Side-chain changes in a minibinder against UPF0311 protein AXY_18740

Target, UPF0311 protein AXY_18740 from Bacillaceae: MNFKGELVMELYVHCDPALEIGDMFDGNKKVIPIVGGSFEGPNIKGEVLPGGADWNVTRPDGSSEVWARYTLKADDGTLILVTNQGKLVPKPSAGEEDKPFNFKEDMYAYTVPSFEVSDEKYNWLNNSMFIGTLDLDPKGVHLHFYKIV

Starting binder, 70 residues: DDDDEEERRRRRRERFEQRAHNLLFIFSLLLVIAPRYARARSDDGDDDGRRSARYFLQKVIRFLLELARE

The predicted pose of the binder on its target:
């Protein structure tokens, strides 16, 4: 059985330099502050509010886990809570080709975002499952969120 | 006029600063991921794994250096 995804948001999340918590037995830990950004989709758009962060862990084998918590503000003023969990893992093939590094091609980078919003017009955020793709860009963390349909 | 020009200069400065902040966290993250991946592949891999690990580390470093030139 194949799943289908419907694009609902594209985001650029702006971050500050990482707060380096340090190496521990289970990995390297950072807190990456989220300080702004924007999002846009067919049925909603707005901005990423400051105050969130990614509590990031990179395991000894180089696999990284994202755990981000932050707030979106839609253009109509509605506030939306986001929890975005994911994995950033170098692909086995990433070192097998003589090509320039490309994050999207060389990294397995996917997330599972979830949302909480009180306004009924956005209940489709509360009542759906989503998958995200993640890329790193000088303009910010570049995400696309898809609803599983 | 003067207020508009000052506002445009402020926005350019802010975009430059935000880009720098994004690059710093990207460097921090990739410079942890790449060496650990390379070490893990070298420790557990055969000759192909060690070569692949070296390649991956080298191209990530090159990528970061090219981003820094901007």
């Amino acid at each position: 059985m194949n799943f289908k995804g419907e694009l609902v948001m594209e985001l650029y999340v702006h971050c500050d330099p990482a707060l380096e918590i340090g190496d521990m037995f289970d990995g390297n830990k950072k807190v990456i502050p989220i300080v702004g950004g924007s999002f846009e989709g067919p049925n909603i758009k707005g901005e990423v509010l400051p105050g969130g962060a990614d509590w990031n862990v990179t395991r000894p084998d180089g696999s990284s886990e994202v755990w981000a918590r932050y707030t979106l503000k839609a253009d109509d003023g509605t506030l939306i809570l986001v929890t975005n969990q994911g994995k950033l893992v170098p692909k086995p093939s990433a070192g097998e080709e003589d090509k320039p590094f490309n994050f999207k091609e060389d990294m397995y980078a996917y997330t599972v975002p979830s949302f909480e919003v009180s306004d009924e017009k956005y209940n489709w955020l509360n009542n759906s499952m989503f998958i995200g793709t993640l890329d790193l860009d000088p303009k910010g963390v570049h995400l696309h969120f898809y609803k599983i349909v | 006029d003067d207020d508009d020009e000052e506002e445009r200069r402020r926005r350019r400065r802010e975009r430059f600063e935000q880009r720098a902040h994004n690059l710093l966290f990207i460097f921090s993250l990739l410079l942890v991921i790449a060496p650990r991946y390379a070490r893990a592949r070298s420790d557990d891999g055969d000759d192909d794994g060690r070569r692949s690990a070296r390649y991956f580390l080298q191209k990530v470093i090159r990528f970061l250096l090219e981003l820094a030139r901007e």

The site combined target strands with their adjoining loops. The binder's first helix ran from target Cys15 and Pro138, past Leu136 and Lys30, to Asp23 and Pro60. Its second helix lay along the target loop that carries Ala94, Phe101 and the acidic run from Glu96 to Asp98. All structures and effects on binding were computed, and none was measured. Each variant was made from the best design so far, called the template.

The Pro35Gly/Ser52Arg/Lys59Arg variant was built from the starting design and was predicted to be the stronger binder. In the second helix, Lys59 had bonded to the backbone of target Ala94, touched Phe101 and paired with Asp106. Arg59 kept all this and added hydrogen bonds to the backbone of target Lys99 and Pro100. Arg52 rested on target Gly95 as the serine had, and neither residue at binder position 35 made steady contact. Arginine's broad hydrogen-bonding head may suit this loop, though no change was tested alone. This variant became the template.

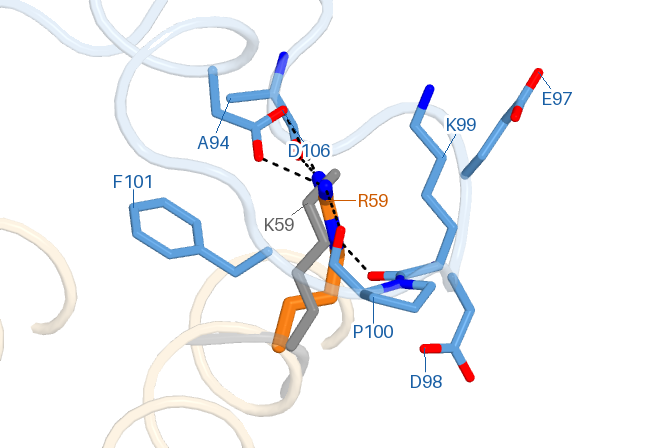
Lys59Arg among target Ala94, Lys99, Pro100, Phe101 and Asp106, with the old side chain gray, the new one orange and target residues blue. These views use one predicted model apiece and draw its polar contacts as dashes; some don't hold up in repeat predictions, and the text doesn't count them.

With Leu24Val/Leu29Ala/Phe56Tyr engineered in, the binder was modelled as a far looser partner. It could not be placed reliably, so its new contacts were unknown. In the template, Leu24 had lain on target Pro17, Leu29 had skimmed the strands, and Phe56 had sat among target Pro90, Ala94 and Phe101. A hydroxyl in that nonpolar setting, or the shortened leucines, could have been responsible.

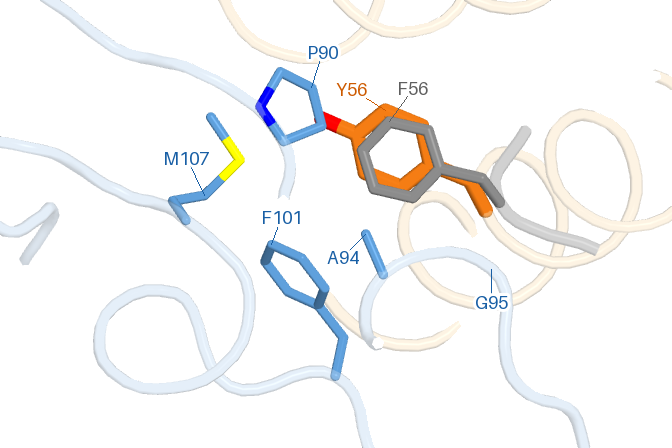
Phe56Tyr with target Pro90, Ala94, Phe101 and Met107.

Val32Tyr/Arg36Ile/Ala40Leu appeared detrimental to predicted binding. Late in the first helix, Tyr32 gave up the valine's contact with target Lys30 and bonded to Asp23, formerly the salt-bridge partner of binder Arg36. Ile36 met target Gly62, and Leu40 stayed on target Asp61. Binder Ser28 also lost its hydrogen bond to target Lys30. Bulky, largely nonpolar groups may have fitted this polar edge poorly.

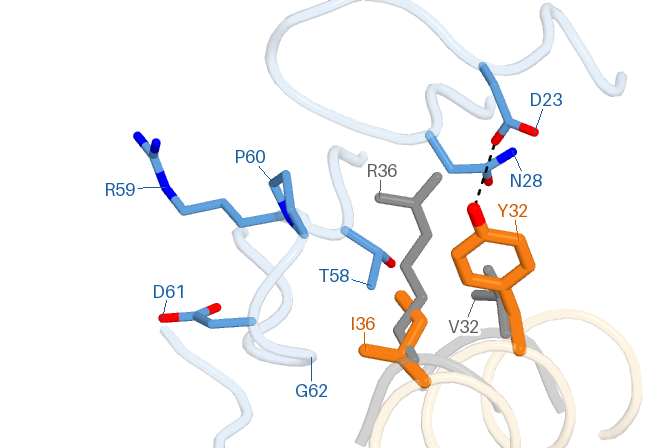
Arg36Ile and Val32Tyr with target Asp23, Asn28, Thr58 and Gly62.

The His21Tyr/Val60Tyr/Phe63Pro variant was expected to lose much of the template's affinity, and it yielded no trustworthy complex. Binder His21 had bonded to target Asp16, while binder Val60 and Phe63 had both pressed against target Phe101. Proline lacks the backbone NH that a helix needs, so it may have distorted the second helix, and Tyr60 may have crowded the same patch.

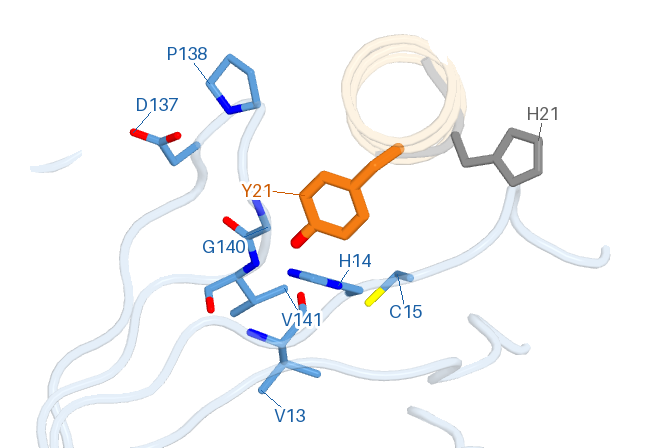
His21Tyr, laid onto the template's pose, with target His14, Cys15 and Pro138.

With Arg19Ala/Leu30Tyr/Arg59Glu in place, the binder was predicted to fall far short of the template. No dependable binding mode emerged. Binder Arg19 had touched target Pro138, and binder Leu30 had met target Phe103 and Leu136. Glu59 reversed the charge facing target Asp106 and could not donate the arginine's hydrogen bonds, a plausible cost that could not be separated from the other changes.

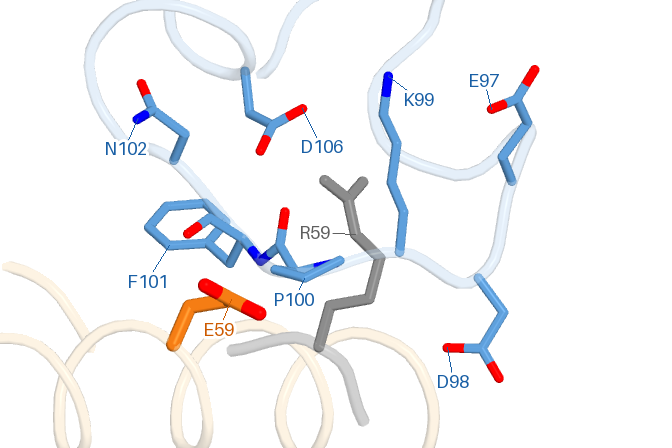
Arg59Glu, laid onto the template's pose, with target Asp98, Phe101 and Asp106.

A quick pass on Leu29Phe/Ile33Val/Leu67Phe suggested that it hurt modelled binding. Phe29 settled against target Asn56, Ser64, Leu88 and Leu136, which the leucine had only brushed, and Phe67 reached target Asp137 and Pro138. The shorter Val33 kept target Pro90 but lost Ser64 and Met107. The new ring at position 29 may have shifted the helix, or the lost reach at position 33 may have outweighed the added contact.

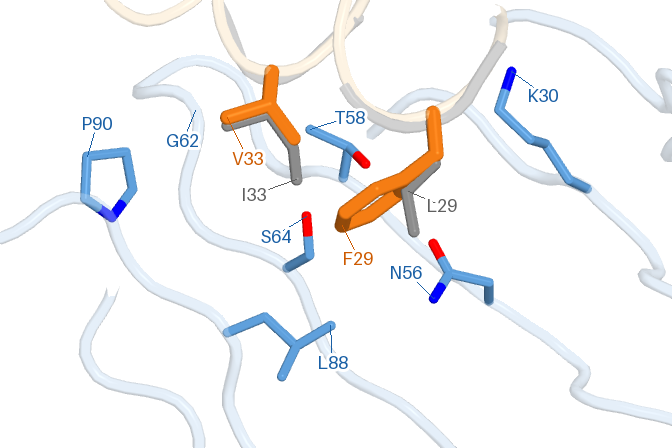
Leu29Phe and Ile33Val with target Asn56, Ser64, Leu88 and Pro90.

The Arg19Glu/Leu23Ile/Ile26Ser variant, built from the template, was computed to be the weaker binder. Glu19 and Ile23 still touched target Pro138. Ile26, midway along the first helix, had covered target Leu136 and Asp137, whereas Ser26 hardly reached that leucine. Binder Ser28 also lost its hydrogen bonds to target Glu20 and Lys30. Thinner hydrophobic cover was a likely contributor.

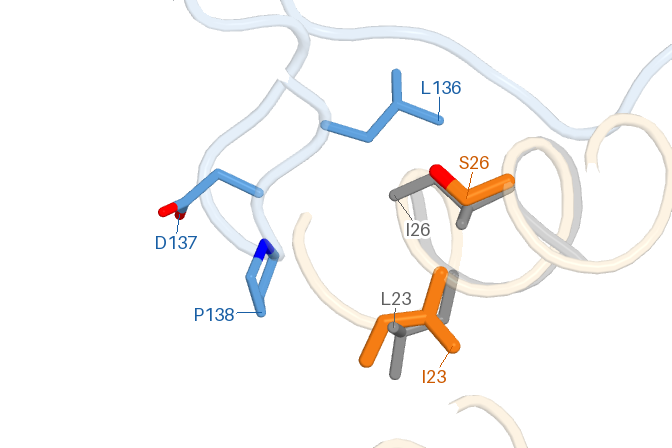
Ile26Ser and Leu23Ile with target Leu136, Asp137 and Pro138.

Introducing Arg19Trp/Ile33Asn/Arg62Asp gave the target a much looser predicted partner. Trp19 remained on target Pro138. Asn33 traded the isoleucine's packing, including that on target Pro90 and Met107, for hydrogen bonds to target Ser64 and the Gly62 backbone. In the second helix, Asp62 lost the arginine's salt bridge to target Asp98. The new bonds may not have repaid the lost packing, and another acid probably suited the acidic loop poorly.

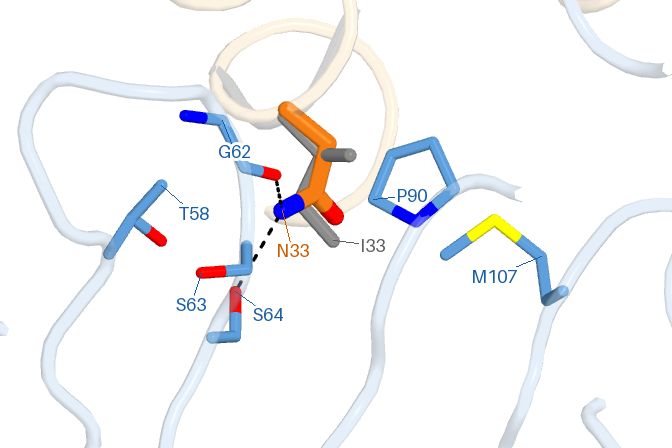
Ile33Asn with target Gly62, Ser64, Pro90 and Met107.

His21Arg/Asn22Gln/Ile33Ala appeared highly detrimental to computed binding. Arg21 formed a salt bridge with target Asp16 in place of a hydrogen bond. The longer Gln22 still bonded to the backbone of target Cys15 but switched from Pro138 to Asp137, and binder Gln18 lost its own bond to that cysteine. Ala33 left the isoleucine's packing site nearly empty. Either the gap or the altered backbone bonding could have explained the drop.

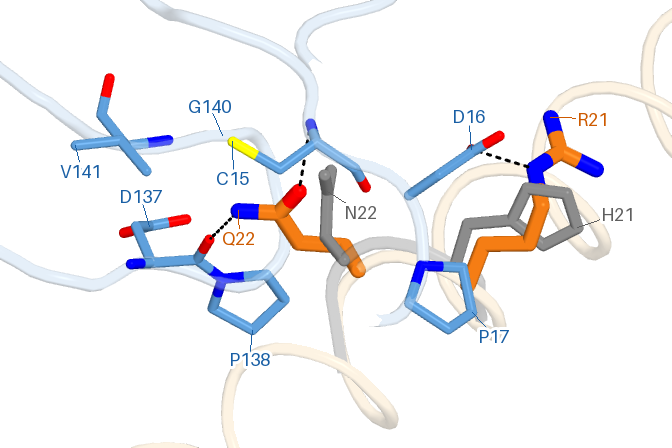
Asn22Gln and His21Arg with target Cys15, Asp16, Asp137 and Pro138.

The Gln18Tyr/Arg52Ile/Phe63Glu variant was predicted to lose a great deal of affinity. Tyr18 lay against target His14 and Lys139 without the glutamine's bond to the target Cys15 backbone. Ile52 stayed on target Gly95. Glu63 still met target Phe101, but offered a carboxylate where there had been an aromatic ring. That mismatch and the missing bond were both plausible costs.

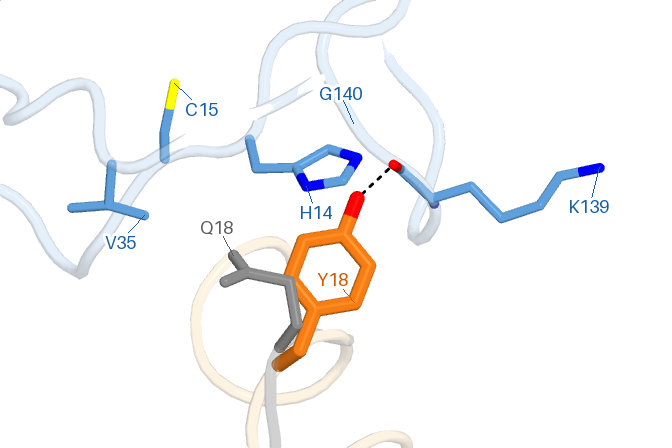
Gln18Tyr with target His14, Cys15 and Lys139.

Carrying Asn22Pro/Ile26Met/Leu29Met, the binder was modelled to underperform the template by a wide margin. Both methionines found nonpolar contact, Met26 with target Leu136 and Gly140, and Met29 with target Leu88 and Leu136. Pro22 lost the asparagine's bonds to the backbone of target Cys15 and Pro138, and binder Gln18 and Arg19 lost their contacts too. This pattern suggested that proline had disturbed that stretch of helix.

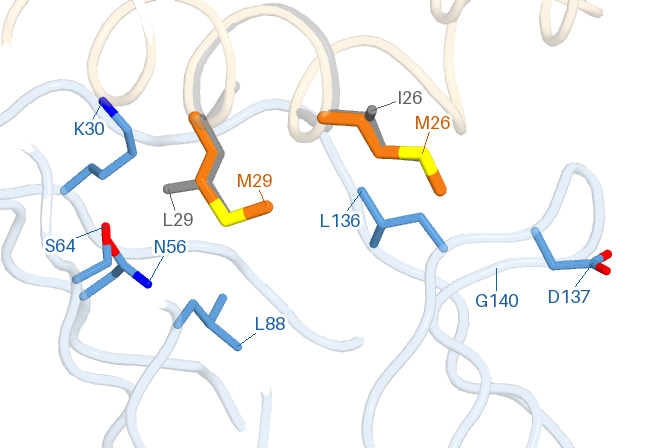
Leu29Met and Ile26Met with target Leu88, Leu136, Asp137 and Gly140.

A first look at Phe25Asn/Ile26Val/Arg36Glu showed a large loss of predicted binding. Phe25 had nestled among target Cys15, Pro17, Ile32, Leu136 and Val141, whereas Asn25 bonded to the backbone of target Asp16 and Ala18. Val26 kept only target Leu136. Glu36 put a negative charge beside target Asp23, the arginine's former partner. The vacated hydrophobic patch and the repulsion probably both contributed.

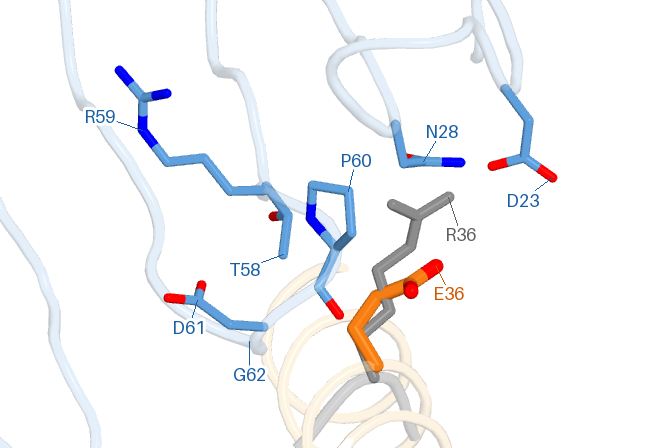
Arg36Glu with target Asp23, Thr58 and Pro60.

The Gln18Val/Val32Leu/Phe56Arg variant was predicted to be much the weaker binder, and its position on the target was uncertain. Val18 had no amide to replace the glutamine's bond to target Cys15. Leu32 added bulk where valine had fitted against target Asn28, Lys30 and Thr58. Arg56 brought charge to the position facing target Pro90 and Phe101. Any of these might have unseated the binder.

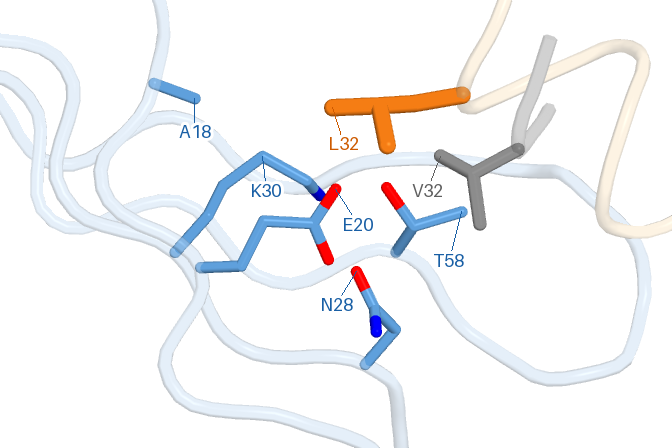
Val32Leu with target Glu20, Asn28, Lys30 and Thr58.

With His21Lys/Gln58Arg/Glu70Gln engineered in, the binder was modelled as a tighter partner. Lys21 kept the histidine's packing on target Asp16 and Pro17 and replaced its hydrogen bond with a salt bridge to that aspartate. In the second helix, Arg58 paired with target Asp98, which the glutamine had only grazed. The binder's terminal residue 70 made no lasting contact before or after. Better charge matching was the likely benefit, though the changes were not separated. This variant became the template.

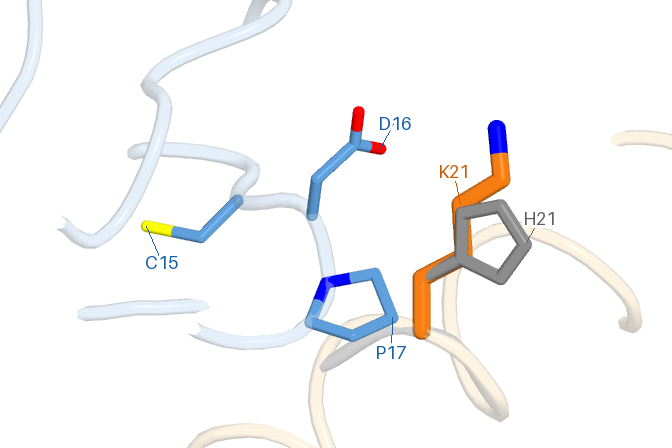
His21Lys with target Cys15, Asp16 and Pro17.

Leu29Glu/Tyr37Ser/Arg58Phe appeared severely detrimental to predicted binding. Glu29 paired with target Lys30 and bonded to Ser64, but binder Leu24 lost target Pro17 and binder Phe25 lost target Cys15. Ser37 scarcely reached target Pro90, where the tyrosine had rested, and Phe58 gave up the salt bridge to target Asp98. The new polar contacts apparently did not make up for these losses.

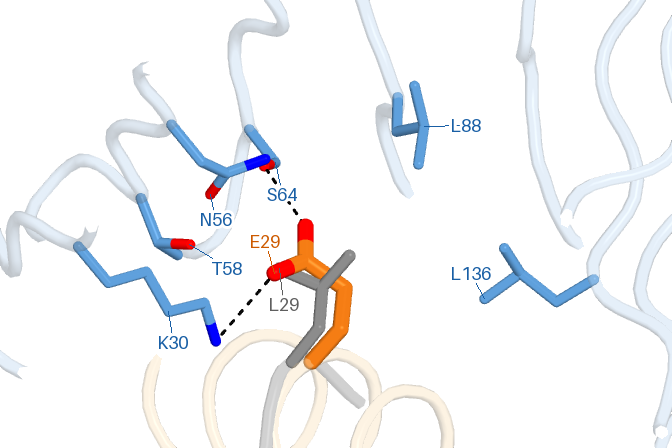
Leu29Glu with target Lys30, Ser64, Leu88 and Leu136.

The Leu24Ile/Arg41Val/Arg59His variant was expected to keep roughly the template's affinity. Ile24 stayed on target Pro17, and Val41 lost only a glancing contact with target Asp61. His59 dropped the salt bridge to target Asp106 and the arginine's backbone bonds, but touched target Pro100 and Phe101 and bonded to the Glu97 backbone. New hydrogen bonds from binder Arg52 and Tyr55 to the same loop may have compensated. The template was retained.

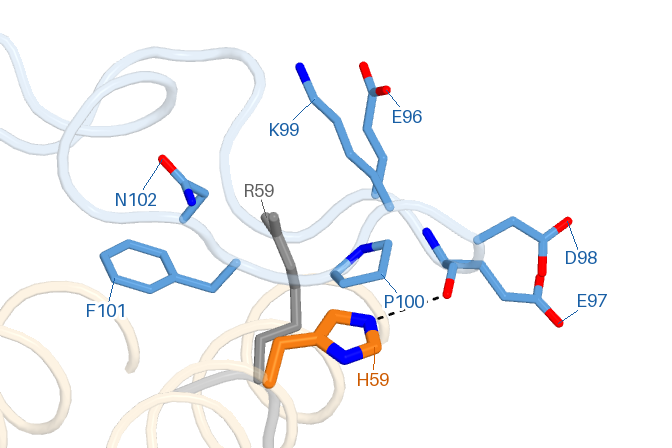
Arg59His with target Glu97, Pro100 and Phe101.

With Arg36His/Tyr37Arg/Ala40Gly in place, the binder was computed to trail the template badly. His36 exchanged the salt bridge to target Asp23 for a bond to the backbone of target Arg59. Arg37 stayed on target Pro90 and bonded to the backbone there and at Lys91, Pro92 and Ala94. Gly40 lost target Asp61. The contacts did not readily explain so large a drop, although glycine may have loosened the helix.

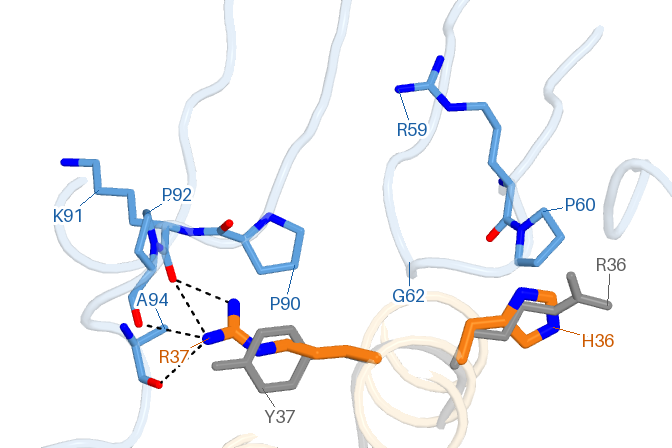
Arg36His and Tyr37Arg with target Arg59, Pro60, Pro90 and Pro92.

On a quick pass, Val32Ser/Arg36Ala/Tyr55Thr seemed about neutral for modelled binding. Ser32 kept target Thr58 and hydrogen-bonded to Lys30, against which the valine had packed. Thr55 held target Gly95 and Asp98 but no longer reached Glu96 or Glu97. Ala36 gave up the salt bridge to target Asp23, which suggested that this pairing was dispensable, at least alongside these changes. They were not carried forward.

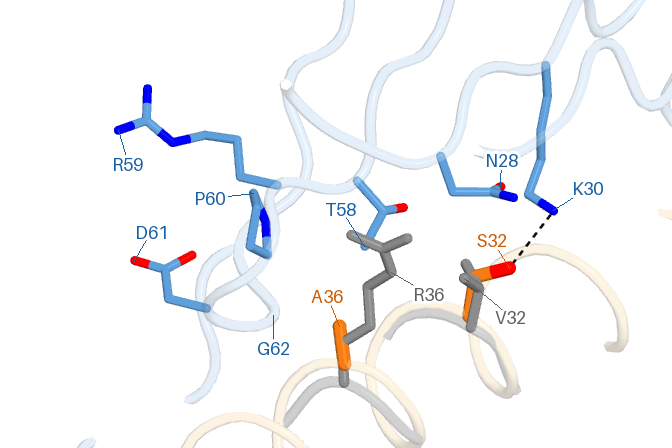
Arg36Ala and Val32Ser with target Lys30, Thr58 and Pro60.

The Gln18Glu/Arg19Met/Phe25Asn variant was built from the template and was predicted to be the weaker binder. Glu18 bonded to target His14 instead of the Cys15 backbone, which binder Asn22 also released. Met19 stayed on target Pro138. Asn25 again bonded to the backbone of target Asp16 and Ala18, keeping only Pro17 from the ring's hydrophobic patch. Losing both that packing and the backbone bonds to the cysteine probably weakened this end of the interface.

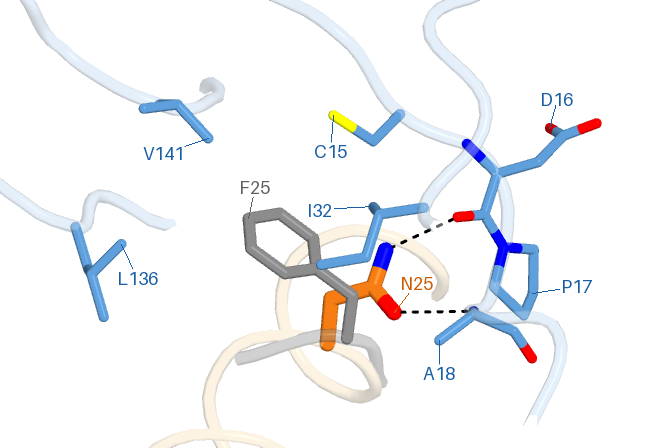
Phe25Asn with target Cys15, Pro17, Ile32, Leu136 and Val141.

The best design overall carried His21Lys/Pro35Gly/Ser52Arg/Gln58Arg/Lys59Arg/Glu70Gln. It was predicted to bind better than the starting design, with a confidently modelled interface in which binder Arg52 also paired with target Glu96.

Final binder: DDDDEEERRRRRRERFEQRAKNLLFIFSLLLVIAGRYARARSDDGDDDGRRRARYFLRRVIRFLLELARQ

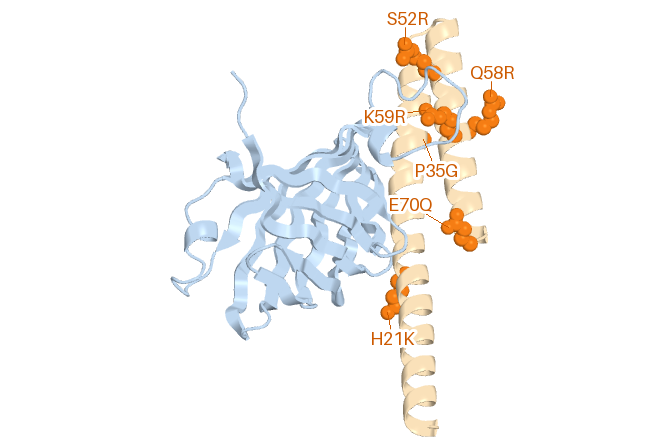
The final complex, with the target pale blue, the binder pale orange and side chains that differ from the start as orange spheres.

Because changes always came in groups, the preferences at single positions remained inferences. The predictions favored a hydrophobic center on the binder: Phe25 in the patch around target Ile32 and Val141, Ile26 and Leu30 over target Leu136, and a full-sized Ile33 reaching target Pro90 and Met107. They also favored keeping binder Tyr37 on target Pro90, and binder Phe56, Val60 and Phe63 around target Phe101. Early in the first helix, they favored the amides of Gln18 and Asn22 for bonding to the target backbone at Cys15.

Around that center, the predictions favored positive charge facing the target's acids, with binder Lys21 at target Asp16 and binder Arg52, Arg58, Arg59 and Arg62 facing target Glu96, Asp98 and Asp106. There was some latitude, as variants with Ile24, Val41 and His59, or with Ser32, Ala36 and Thr55, held level. The predictions disfavored variants that put small or polar residues in the hydrophobic center, extra bulk at binder position 32, acids opposite target acids, or proline at helical positions 22 and 63. Added contacts alone were a poor guide, since every variant that gave binder position 29 firmer contact than its leucine was still predicted to bind worse.